Engineer: The target is an SCP2 domain-containing protein from Myxococcia: MDVASLPAVITPALFFEKMLIEWAEEIFTPPPLIEEVKFAIQIDLVGDEGGMWSLHFDLGDVECQTSPAMRPLLAFKGHSDAWMTTSGQWLKEFAQKIEDAGGPEDFIEQLIEKERQQGHPEIRLTDDILQALLQHPTMFAFTLKDYEGQDMHLLMGLWCTDFSKSPDITVTLDGETLRALRDQTLHPLSAWKQKKILVEGNLNLGLKLAKILRP

The starting binder is: MKSFSDLSDEEKEELLELFFVMALYYLLIGGDFNEDDLSEWADYLDEYFDDDDEDAEKARNLRSYLYYFYRWMNDDDDDFDDFFDDDDDDDD

Analyst: Every structure and binding effect here is computed rather than measured.

Engineer: What do V21I, Y48E and W72Y do to the strength of the complex?

Analyst: They are predicted to strengthen it, so this design becomes the parent. Binder Ile21 keeps valine's contacts with target Trp192, Ile197 and Val199, perhaps filling that hydrophobic patch better. Glu48 trades tyrosine's hydrogen bonds to target Ser190 and Gln194 for a backbone bond with Lys193. Tyr72 keeps tryptophan's hold on target Leu207 and Lys211. No single mutation can take the credit.

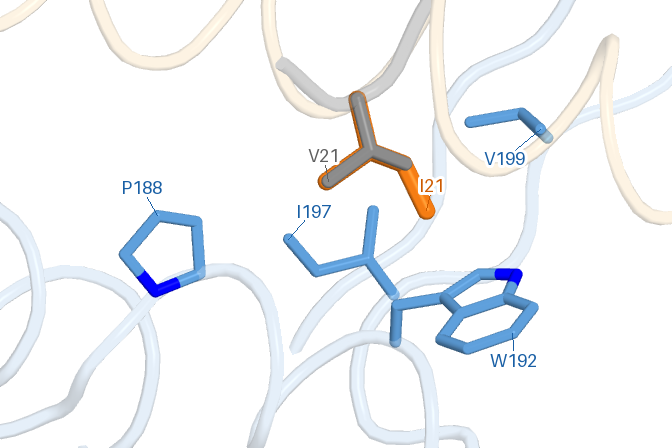
V21I beside target Pro188, Trp192, Ile197 and Val199, with the old side chain gray, the new orange and the target blue. These views use one predicted model apiece and draw its polar contacts as dashes; the text counts only contacts that most of the models share.

Engineer: True or false: D32G with W41H weakens binding.

Analyst: True, predicted binding is far weaker, with no reliable docking. In the parent, the binder's loop residue Asp32 touches target His120 and forms a salt bridge with Arg214, while Trp41 in helix 2 covers target His187, Pro188 and Leu189. Glycine may loosen the loop, and histidine offers less hydrophobic surface.

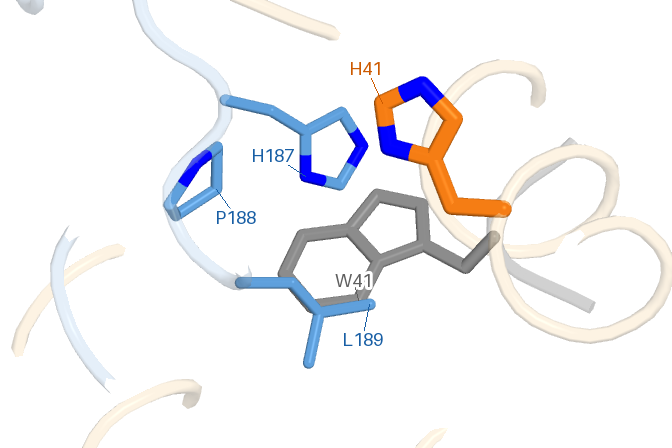
W41H overlaid on the parent's pose, near target His187, Pro188 and Leu189.

Engineer: Predict the outcome of F19L and D32G on complex formation.

Analyst: It is predicted to be strongly disfavoured, again without a trustworthy placement. Binder Phe19 in helix 1 normally rests on target Leu207, which leucine may reach less well. The recurrence of D32G makes it suspect, without isolating it.

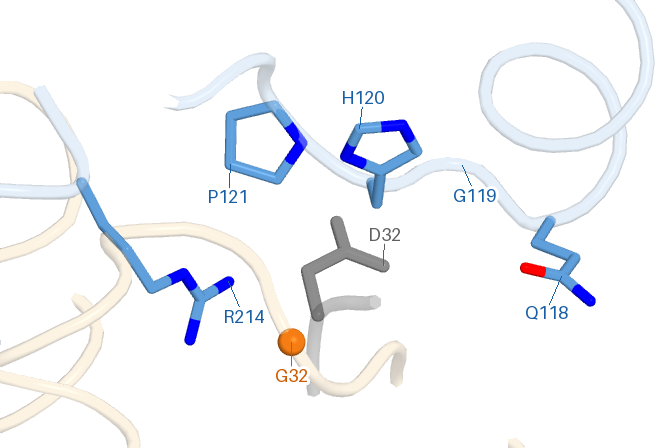
D32G overlaid on the parent's pose, near target His120 and Arg214.

Engineer: Weaker or stronger: the binder with E14I and L28M?

Analyst: Much weaker, by prediction. Binder Ile14 still touches target Trp192 but loses glutamate's backbone hydrogen bond there. At the other end of helix 1, Leu28 meets target Leu178, Leu181 and Arg182, whereas methionine keeps only Leu181. The binder shifts and loses its salt bridge to target Arg214, suggesting these ends help seat the helix.

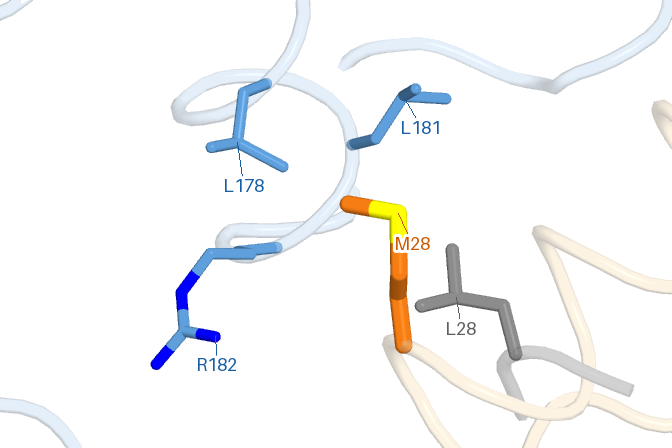
L28M beside target Leu178, Leu181 and Arg182.

Engineer: Do D32A and D85N reduce affinity?

Analyst: Yes, predicted affinity falls sharply, and the binding mode becomes uncertain. Two binder loop charges go: Asp32, which pairs with target Arg214, and Asp85, which pairs with target Lys208 and hydrogen-bonds to Asn204. Either loss could contribute.

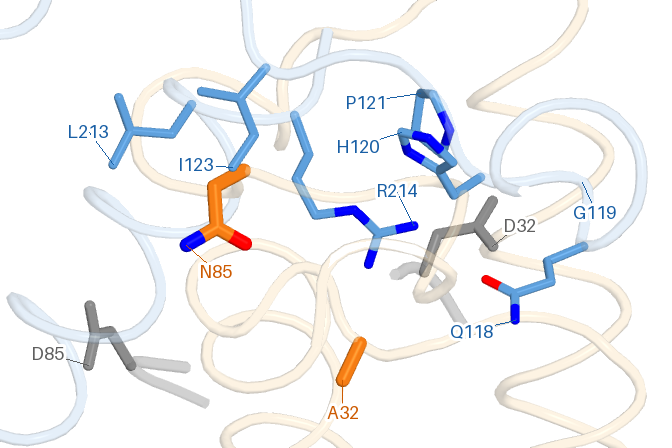
D85N and D32A overlaid on the parent's pose, with target His120, Leu213 and Arg214.

Engineer: Tell me what Y25L and E48S do to affinity.

Analyst: They lower it greatly in the prediction. Binder Tyr25 spans target Leu181 and Pro188, but leucine reaches only Pro188, and nearby Leu28 loses target Leu178 and Leu181. Ser48 preserves the backbone bond with target Lys193, so the missing ring seems the likelier cause.

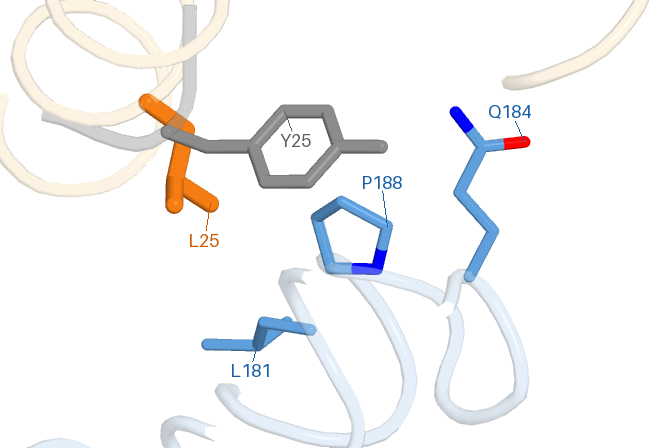
Y25L beside target Leu181, Gln184 and Pro188.

Engineer: What do L16W and A23Y do to the complex?

Analyst: They weaken the modelled complex. Binder Trp16 gives up leucine's contact with target Leu203 and gains Leu207, while Tyr23 presses on target Ala210, which alanine only grazes. Binder Phe20 loses target Val171, so the added bulk may keep helix 1 from settling.

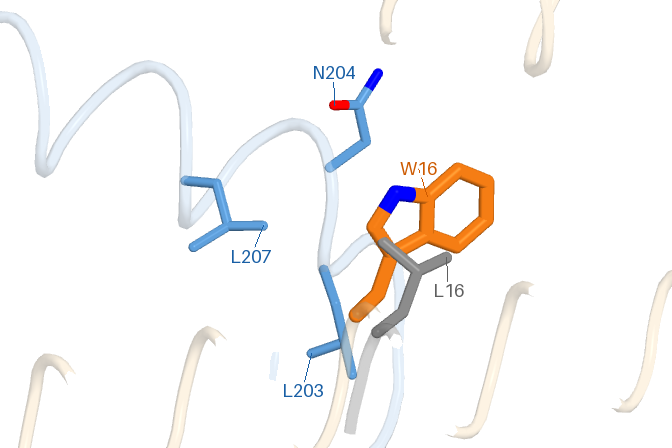
L16W beside target Leu203, Asn204 and Leu207.

Engineer: True or false: E14D, E17A and D85N weaken binding.

Analyst: False; predicted binding barely shifts, and the parent stays. Binder Asp14 adds a hydrogen bond to target Trp192 and a salt bridge to Lys195. That may offset Ala17 losing most of glutamate's contact with target Val199 and Leu203, and Asn85 letting go of Asn204 and Lys208. D85N being tolerated here points toward D32A in the earlier pair.

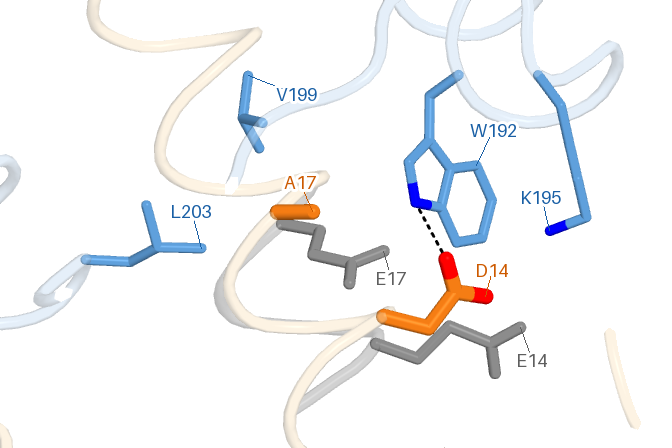
E17A and E14D beside target Trp192, Lys195, Val199 and Leu203.

Engineer: Predict the outcome of L16G and F49I on complex formation.

Analyst: It is predicted to be heavily disfavoured. Binder Gly16 largely vacates leucine's place against target Leu203 and Asn204, and glycine tends to destabilise helices. In the loop after helix 2, Ile49 only brushes target Lys193, where phenylalanine sits snugly. Binder Ile21 also loses target Val199.

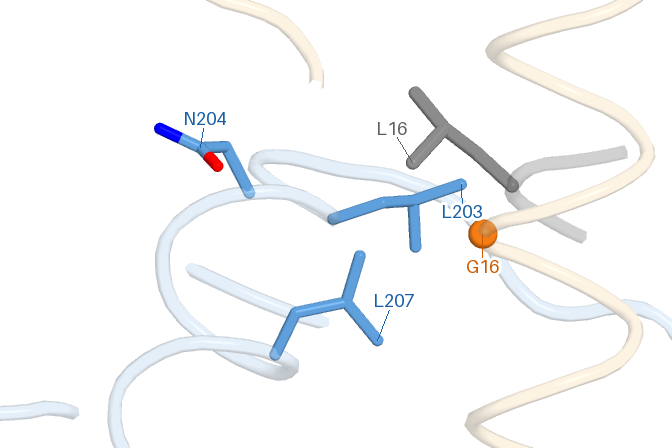
L16G beside target Leu203, Asn204 and Leu207.

Engineer: Weaker or stronger with L16G and L18I?

Analyst: Weaker, as modelled. Binder Gly16 again scarcely reaches target Leu203, and Ile18 keeps target Trp192 but drops Leu189. Both glycine and tryptophan at position 16 accompany setbacks, suggesting a medium hydrophobic side chain fits best.

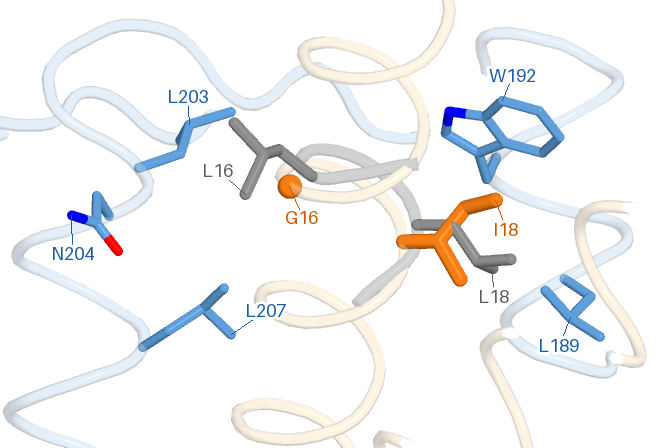
L18I and L16G beside target Leu189, Trp192, Leu203, Asn204 and Leu207.

Engineer: Do D32N and D75Y reduce affinity?

Analyst: No, predicted affinity is about the same, so the parent stays. Binder Asn32 gives up target His120 and Arg214 for Pro215, while Gly30 gains a backbone bond with His120. Tyr75 retains aspartate's backbone bond with target Lys211. The Arg214 salt bridge thus appears dispensable. Asparagine's similar shape may support the loop in a way glycine and alanine cannot.

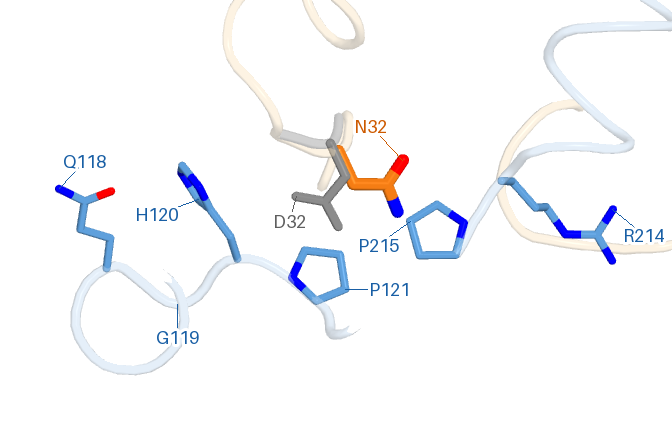
D32N beside target His120, Arg214 and Pro215.

Engineer: Tell me what L18V and D55E do to affinity.

Analyst: They raise predicted affinity, giving a new parent. In binder helix 3, Glu55 forms a salt bridge with target Lys193, where the shorter aspartate has no lasting contact. Val18 keeps target Trp192 and releases Leu189, while binder Phe49 gains both, perhaps using the freed space. So losing position 18's contact with Leu189 need not be costly.

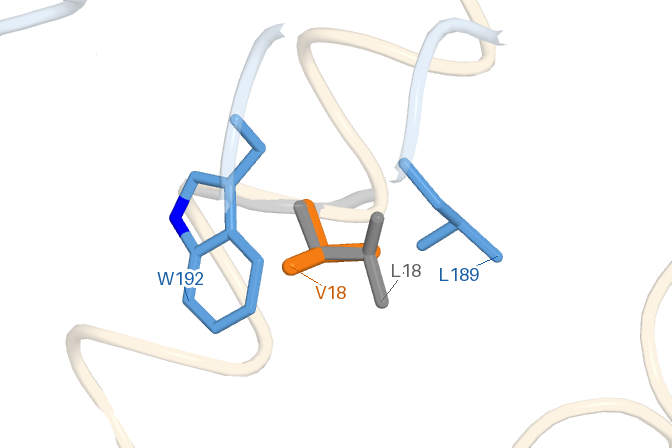
L18V beside target Leu189 and Trp192.

Engineer: What do E14M, I21V and I29K do to the complex?

Analyst: They are expected to weaken it. Binder Met14 still touches target Trp192, but Val21 exchanges Trp192 for Pro188. Lys29 abandons isoleucine's contact with target Gln184, and neighbouring Leu28 loses target Leu178, Leu181 and Arg182. Looser packing along helix 1 is a plausible cause.

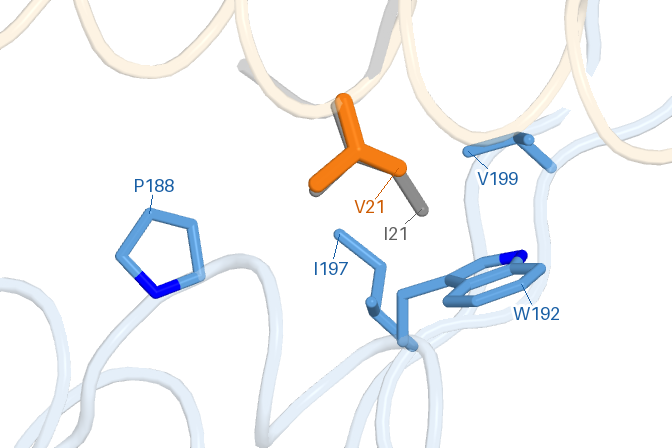
I21V beside target Pro188, Trp192, Ile197 and Val199.

Engineer: True or false: F33I and Y44V weaken binding.

Analyst: False, predicted binding is stronger, and this becomes the parent. In helix 2, binder Val44 keeps target His187 and Leu189 but forfeits tyrosine's hydrogen bond to Ser190. Ile33 just grazes target Arg214, where phenylalanine has no stable contact. Binder Ile21 and Met22 gain target Pro188, and Met22 also gains His187, so the smaller valine may let helix 1 nestle closer.

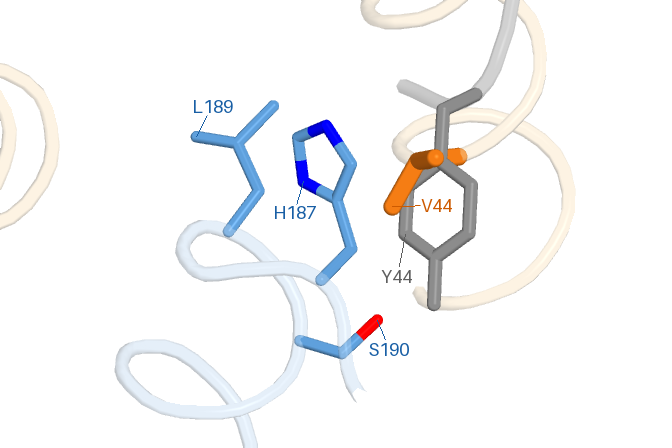
Y44V beside target His187, Leu189 and Ser190.

Engineer: Predict the outcome of I29R and D88E on complex formation.

Analyst: It is predicted to be essentially unaffected, so the parent stays. Binder Arg29 loses isoleucine's contact with target Gln184, and neither acid at tail position 88 engages the target steadily. Binder Leu28 also loses target Leu181, and the contacts do not explain why that costs so little here.

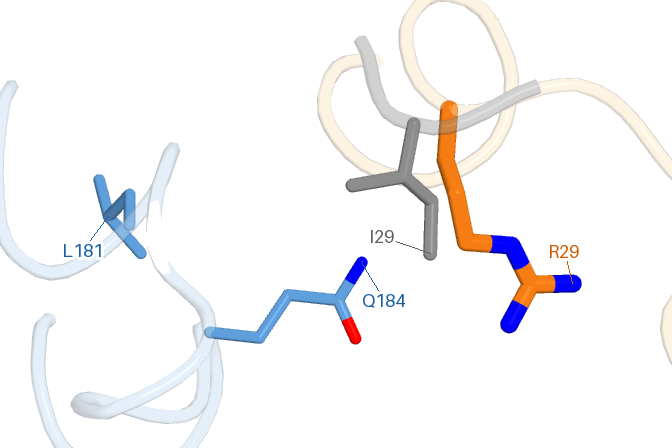
I29R beside target Leu181 and Gln184.

Engineer: Weaker or stronger with E40A and D85E?

Analyst: Neither, by prediction. Binder Ala40 gives up glutamate's contact with target His187, and Glu85 loses aspartate's faint touch on target Asn204, which binder Asp82 now meets. Both positions look peripheral.

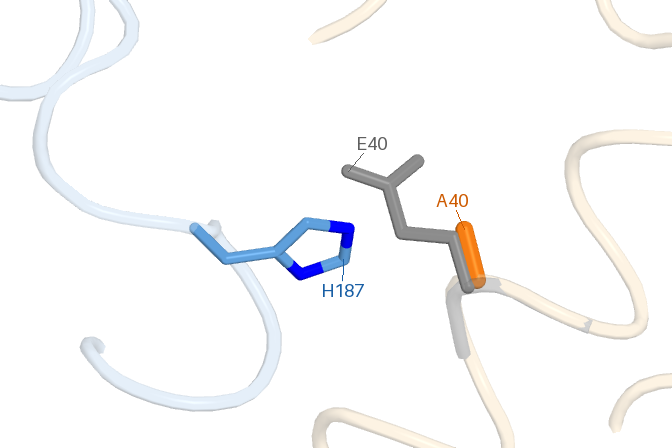
E40A beside target His187.

Engineer: Which design is best overall?

Analyst: The one carrying L18V, V21I, F33I, Y44V, Y48E, D55E and W72Y, with a confidently modelled interface and far better predicted binding than the start: MKSFSDLSDEEKEELLEVFFIMALYYLLIGGDINEDDLSEWADVLDEEFDDDDEEAEKARNLRSYLYYFYRYMNDDDDDFDDFFDDDDDDDD

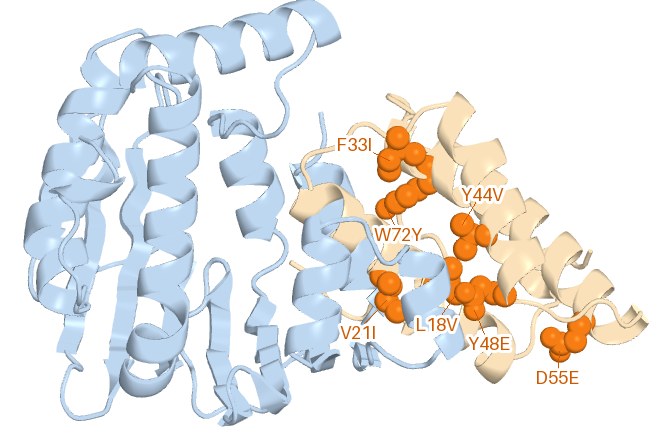
The final complex, with the target pale blue, the binder pale orange and side chains that differ from the start as orange spheres.

Engineer: What does this target want from a binder?

Analyst: The predictions favour a closely fitted hydrophobic face on helix 1, though mutations always come in groups, so individual preferences are inferred. Binder Leu16 covers target Leu203, and Val18 and Ile21 meet target Trp192. The aromatic Phe19 rests on target Leu207, the never-mutated Phe20 on Ile169 and Val199, and Tyr25 on Leu181 and Pro188, with binder Leu28 alongside.

Around that core, they favour a large Trp41 and a compact Val44 on target Leu189, and aromatic Phe49 and Tyr72 against target Lys193 and Lys211. Binder Glu48 ends up hydrogen-bonding to target Ser190 and Gln194. Acids near the target's lysines may help, although Glu55's salt bridge is absent from the final model. Binder position 32 suits aspartate or asparagine, while 29, 40, 85 and 88 appear forgiving.

The predictions argue against glycine or alanine at 32, glycine at 16, added bulk at 16 and 23 together, methionine at 28, and shrinking the aromatics at 19, 25, 41 and 49.